# Fitting a nanobody to an NTF2 family protein, swap by swap

The surface this nanobody covers is a largely hydrophobic patch, assembled from helices, strands and loops, with a few polar side chains among the oily ones. It belongs to a nuclear transport factor 2 (NTF2) family protein from a Xanthomonadales bacterium.

Target sequence: MSERAAVDRAIGLYFEGMNGNDAAVVALTDDVVFTGPMQPEPLTGEAAVRQHISEIAPFVARMDRKQTLIDGDQAAVVLEFEGLNGVVIEGVDLFRVRDGRICFNQSFFDTRPLLAGAR

Starting nanobody: EVQLVESGGGLVQPGGSLRLSCVGSGRFFSIFYAGWYRQAPGQEPEFLARIYFLGFTEYADSVKGRFTISRDLAKSTVYLQMDYLKPEDTAVYYCNAREFGSTEEAWGQGTQVTVSS

Every structure and outcome here is a model's prediction, and experiments might tell a different story. Residues are numbered sequentially along each chain, without an antibody numbering scheme. Each step applies its swaps to the working design, the best one so far, and is judged against it.

## 1. R98K/G101A

Q: In the binder's CDR3, R98 forms a salt bridge with target E55, and G101 makes a backbone hydrogen bond to the same residue. What does R98K/G101A do?

A: It comes out ahead in the prediction and becomes the working design. Both links to E55 survive, A101 now rests against target L43 and A48, and binder F100 gains contact with E55. The added methyl group plausibly fills a small hydrophobic space, though the credit cannot be divided between the swaps.

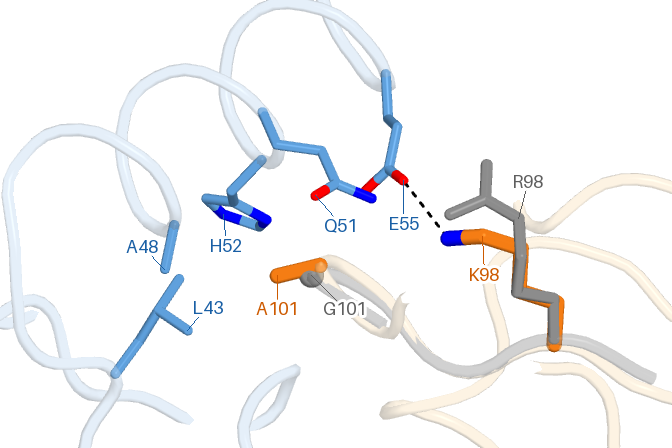
R98K/G101A, with old side chains in gray, new ones in orange, and target L43, A48, Q51, H52 and E55 in blue. These views use one predicted model apiece and draw its polar contacts as dashes; some don't hold up in repeat predictions, and the text doesn't count them.

## 2. F53M

Q: F53 in CDR2 lies against target M38, I56 and F59. How does F53M fare?

A: Predicted affinity falls sharply. The methionine keeps only M38, and binder F29 loses target L115. A flexible chain, although hydrophobic, probably fills this space less well than a broad ring.

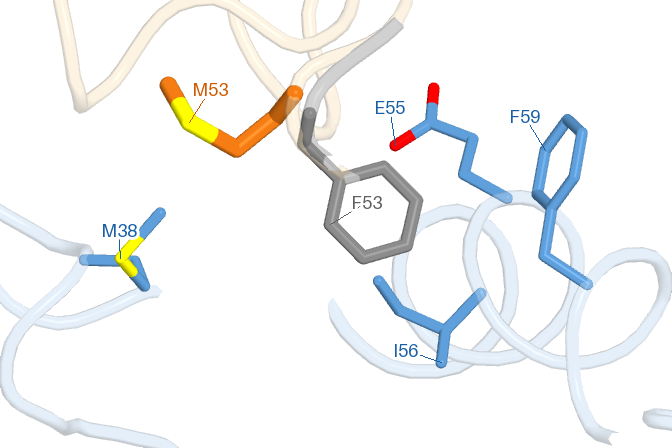
F53M beside target M38, E55, I56 and F59.

## 3. F29P/L54F

Q: F29 in CDR1 touches target T111 and L115, while L54 in CDR2 meets target F81 and makes a backbone hydrogen bond to N85. What follows from F29P/L54F?

A: The pair underperforms in silico. F54 keeps the leucine's contacts and adds target I56, F59 and I89, but P29 merely grazes M38. Binder F53 trades target F59 for L114, and binder F100 loses M38. Lost CDR1 packing or crowding by the new ring could be responsible.

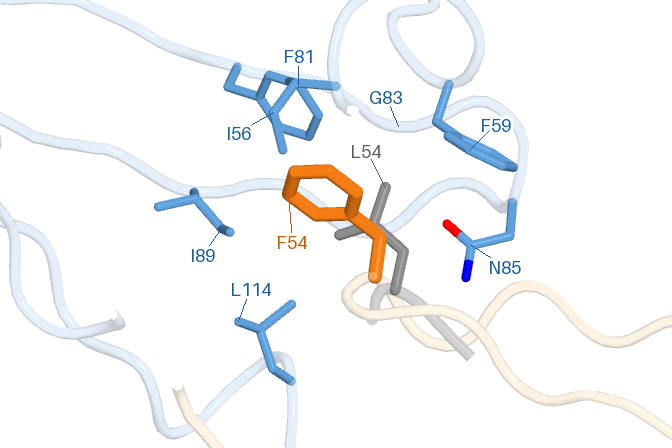
L54F among target I56, F59, F81, N85 and I89.

## 4. L54N/F100L

Q: Binder L54 leans on target F81, and F100 in CDR3 nestles among target M38, H52, E55 and I56. What happens with L54N/F100L?

A: It is disfavored by the calculation. N54 retains the backbone bond to target N85 but touches F59 instead of F81, and L100 holds only M38. Binder R27 picks up target P40, which apparently does not offset the reduced hydrophobic packing.

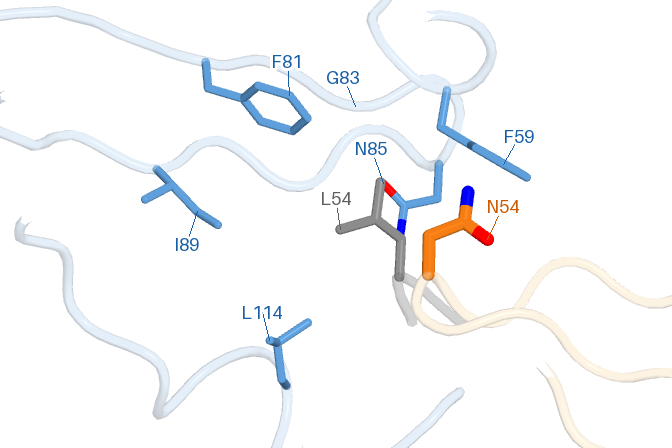
L54N with target F59, F81, G83 and N85.

## 5. F32I/E99R

Q: F32 in CDR1 sits against target E55 and F59, whereas E99 in CDR3 has no consistent partner. How does F32I/E99R compare?

A: It comes out far behind in the prediction, and the model cannot place the binder reliably. Losing the ring is a plausible cause, but the charge reversal may also contribute.

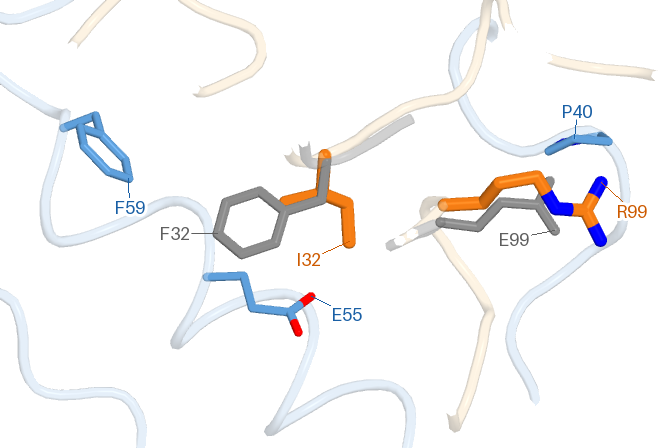
F32I/E99R with target P40, E55 and F59.

## 6. F32A

Q: F32A, on its own, cuts the binder's ring beside target E55 and F59 down to a methyl group. What is the effect?

A: Predicted affinity falls steeply, and no dependable binding arrangement emerges. Because nothing else changes, the loss traces to position 32. Its ring likely helps seat the nanobody on the target helix carrying those residues.

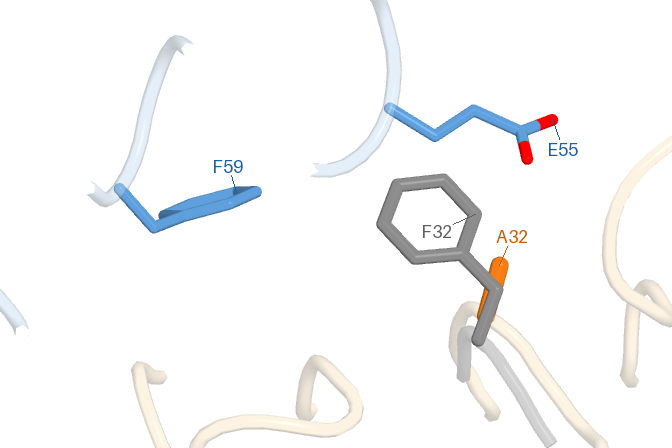
F32A next to target E55 and F59.

## 7. F32H/K98R

Q: Binder F32 contacts target E55 and F59, and binder K98 pairs with the charge of E55. What about F32H/K98R, which brings in a polar ring and restores the original arginine?

A: This variant underperforms in silico. H32 keeps E55 but loses F59, and R98 only brushes target Q51 and E55, although binder L54 gains F59. Arginine does form the salt bridge in the starting design, so its loose contact here may reflect its changed neighbors.

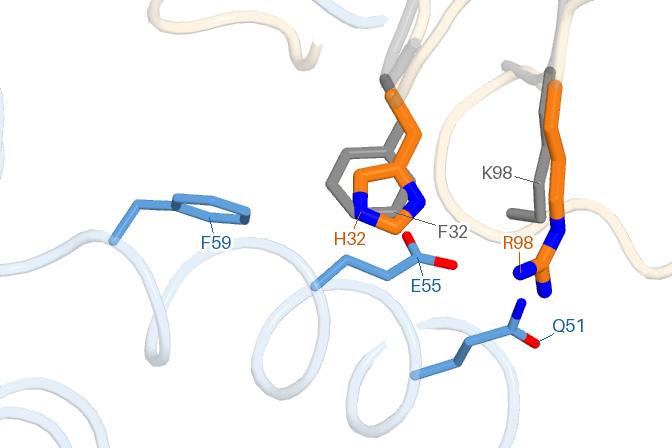
F32H/K98R near target Q51, E55 and F59.

## 8. F53N

Q: What happens when F53N puts a small amide where the binder's ring meets target M38, I56 and F59?

A: The swap is strongly disfavored by the calculation. N53 just skims target M38 and L114. Binder F29, framework residue L73 and F100 lose target L115, L114 and M38 respectively, while binder R27 gains P40. Together with step 2, this suggests that the ring supports packing beyond its own site.

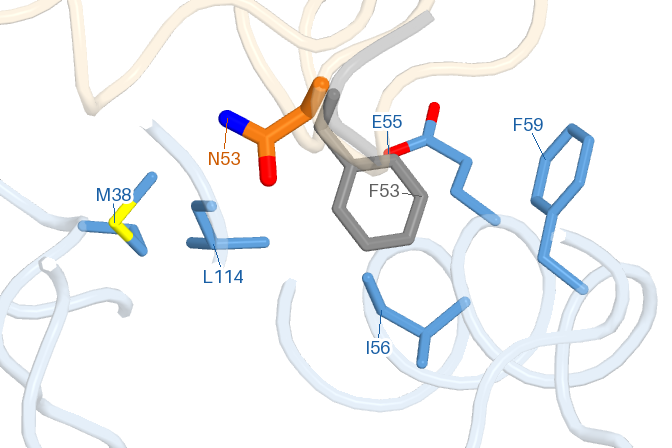
F53N alongside target M38, I56, F59 and L114.

## 9. F32Q/S102G

Q: Binder F32 rests on target E55 and F59, and S102 in CDR3 makes a backbone hydrogen bond to target Q51. Where does F32Q/S102G land?

A: Far behind in the prediction, with a placement too uncertain for contacts to be read. That fits a need for phenylalanine at position 32, though the glycine's share is unknown.

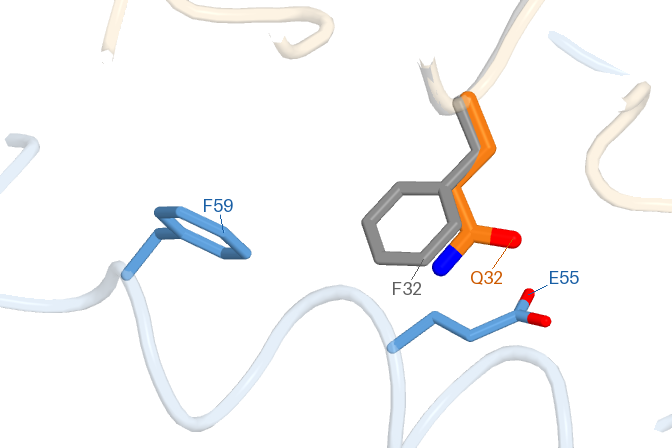
F32Q with target E55 and F59, the variant superimposed on the earlier design's pose.

## 10. K98D

Q: Binder K98 forms a salt bridge with target E55. How does the design respond to K98D?

A: Predicted affinity falls a long way, and the model settles on no clear complex. Aspartate is shorter and negatively charged, so it probably replaces attraction to the glutamate with repulsion.

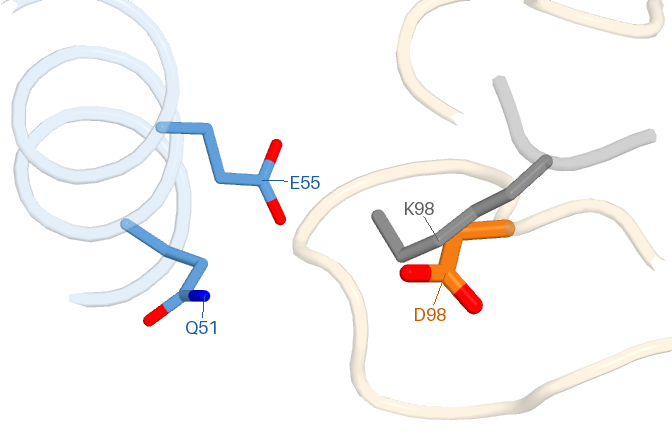
K98D beside target Q51 and E55.

## 11. L54F/A101P

Q: Binder L54 touches target F81, and binder A101 touches target L43 and A48. They also make backbone hydrogen bonds to N85 and E55, respectively. What does L54F/A101P bring?

A: It underperforms badly in silico and yields no trustworthy pose. Proline lacks a backbone amide hydrogen and restricts loop shape, so it might disrupt the bond to E55. L54F still allows a defined pose in step 3, which casts suspicion on the proline without isolating it.

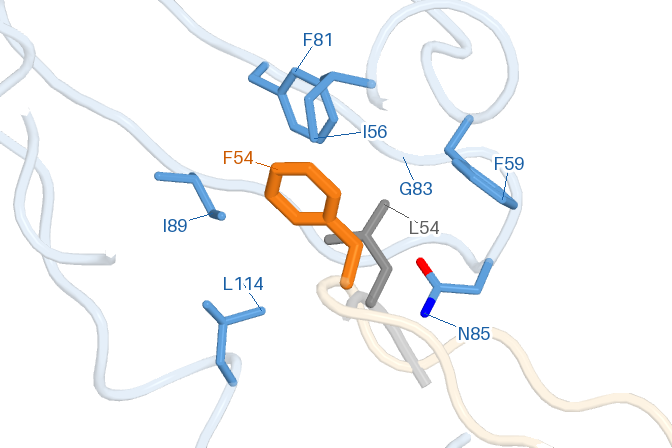
L54F shown with target I56, F59, F81 and N85.

## 12. F29L

Q: Binder F29 lies on target T111 and L115. What comes of F29L, which exchanges the ring for a smaller, branched side chain?

A: Predicted affinity rises, and F29L joins R98K/G101A in the working design. L29 contacts target T111 and L114, while binder L73 gives up L114. Over in CDR2, L54 gains target F59 and G83. Leucine may fit this helix more comfortably while staying hydrophobic, letting the neighboring loop settle closer.

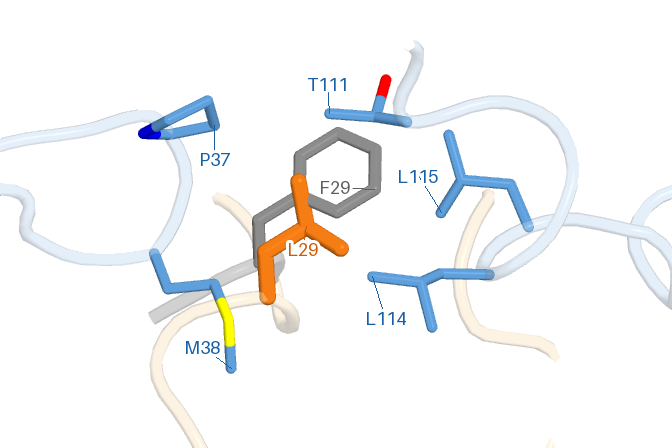
F29L among target P37, M38, T111, L114 and L115.

## 13. L54E/F100Y

Q: Binder L54 now touches target F59, F81, G83 and N85, while binder F100 meets M38, H52, E55 and I56. How does L54E/F100Y do?

A: It is heavily disfavored by the calculation. E54 keeps only F59 and the backbone bond to N85, Y100 loses E55, and binder F56 loses target L84 and N85. Placing a charge in hydrophobic surroundings is a likely cost, though the tyrosine's hydroxyl could matter too.

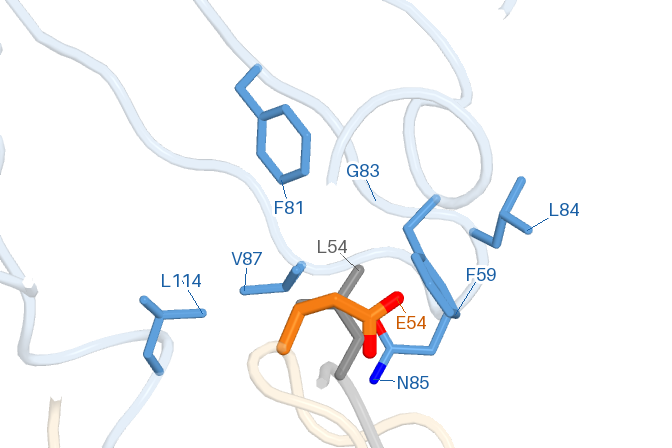
L54E near target F59, F81, G83, L84 and N85.

## 14. L54Y/E99K

Q: Binder L54 occupies the site lined by target F59, F81, G83 and N85, and binder E99 scarcely reaches target P40. What does L54Y/E99K change?

A: The design comes out far behind in the prediction. Y54 gains target I56 but loses G83, and K99 finds no lasting partner. As in step 3, binder F53 shifts from target F59 to L114, hinting that a ring at 54 displaces its neighbor. The charge reversal may add a penalty of its own.

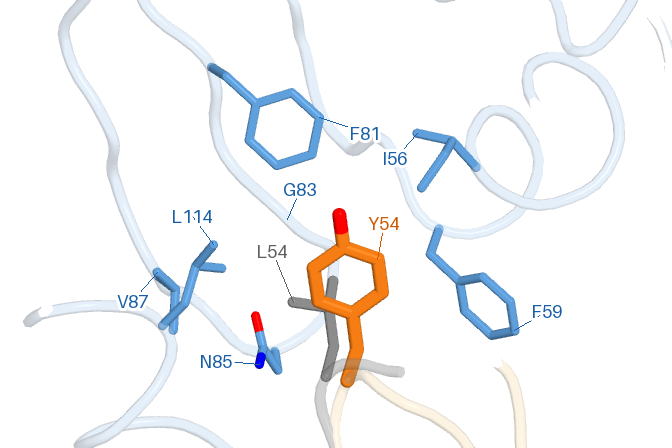
L54Y with target I56, F59, F81, G83 and N85.

## 15. F100T

Q: The binder's F100 spans target M38, H52, E55 and I56. What is the result of F100T?

A: Predicted affinity falls. Threonine touches only H52, and binder L54 loses target G83, although binder L73 regains L114. The short side chain seems unable to cover the same stretch of surface, much like leucine in step 4.

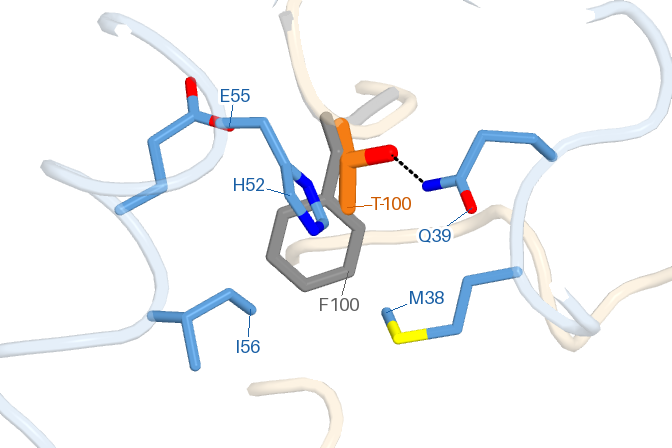
F100T beside target M38, H52, E55 and I56.

## 16. F53M/S102G

Q: Binder F53 contacts target M38, I56 and F59, and binder S102 has its backbone bond to target Q51. How does F53M/S102G play out?

A: It underperforms in silico. G102 preserves the bond, and M53 holds I56 and F59 but misses M38. The salt bridge from binder K98 to target E55 also disappears. Methionine again covers only part of the ring's footprint, a plausible cost, though a more flexible CDR3 could also contribute.

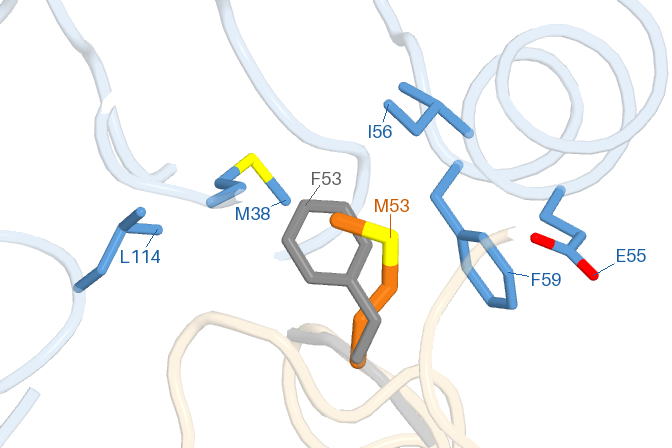
F53M among target M38, E55, I56, F59 and L114.

## 17. R27F/L54M

Q: R27 in CDR1 makes glancing contact with target T111, while binder L54 sits against F59, F81, G83 and N85. What does R27F/L54M produce?

A: The pair is strongly disfavored by the calculation. Yet F27 gains packing against target P37, M38 and P40, M54 retains the leucine's contacts, and the only loss elsewhere is between binder L29 and target L114. The contacts do not explain so large a drop.

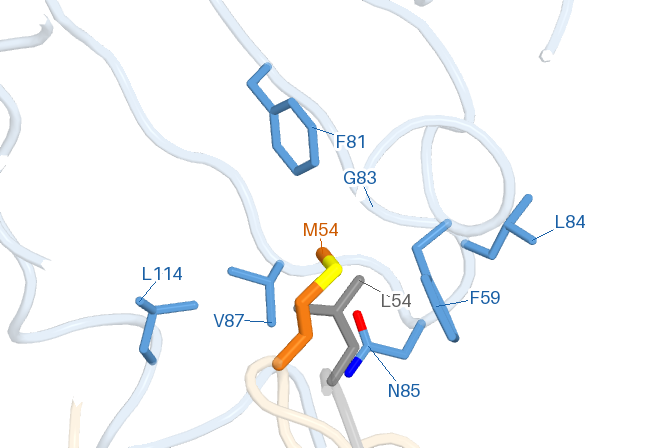
L54M alongside target F59, F81, G83 and N85.

## 18. F32K

Q: Binder F32 lies against target E55 and F59. What happens when F32K puts a positive charge there?

A: Predicted affinity falls sharply, leaving the binder's position unresolved. Any attraction to E55 apparently cannot replace the flat, nonpolar face of phenylalanine, in keeping with the other swaps at this position.

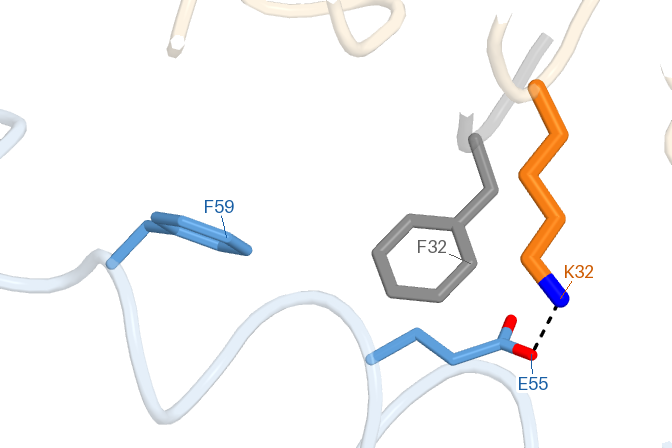
F32K next to target E55 and F59.

## What this target wants from a binder

The best design is the one from step 12, carrying F29L/R98K/G101A. It comes out far ahead of the starting nanobody in the prediction, and its interface is modelled with confidence.

Final nanobody: EVQLVESGGGLVQPGGSLRLSCVGSGRFLSIFYAGWYRQAPGQEPEFLARIYFLGFTEYADSVKGRFTISRDLAKSTVYLQMDYLKPEDTAVYYCNAKEFASTEEAWGQGTQVTVSS

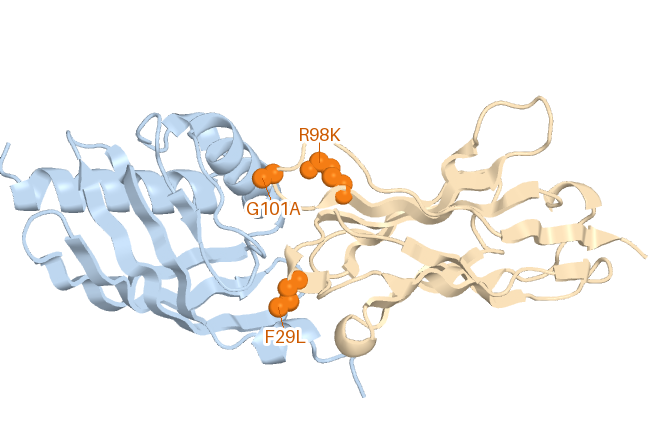
The whole final complex, with the target in pale blue, the binder in pale orange, and side chains that differ from the start as orange spheres.

The predictions favor an aromatic core of binder F32, F53 and F100, which together cover target M38, H52, E55, I56 and F59. Single swaps at each lower predicted affinity, most severely at 32 and 53. Binder Y52 and F56 also surround target F59, while S30 meets target P40 and L73 meets L115, but these positions are untested.

Around that core, the calculation prefers modest hydrophobic side chains. Leucine at binder position 29 suits target T111 and L114. Leucine at 54 fits against target F59, F81, G83 and N85, although its alternatives are only tested alongside other swaps. In CDR3, the favored combination is lysine at 98, pairing with target E55, and alanine at 101, touching L43 and A48. Backbone hydrogen bonds to target Q51, E55 and N85 complete the modelled interface.

The predictions argue against replacing the core phenylalanines or putting a negative charge at binder position 98. Less directly, they discourage proline at 29 or 101 and polar or aromatic side chains at 54. They favor hydrophobic groups sized to leave their neighbors in place, with a positive charge facing target E55.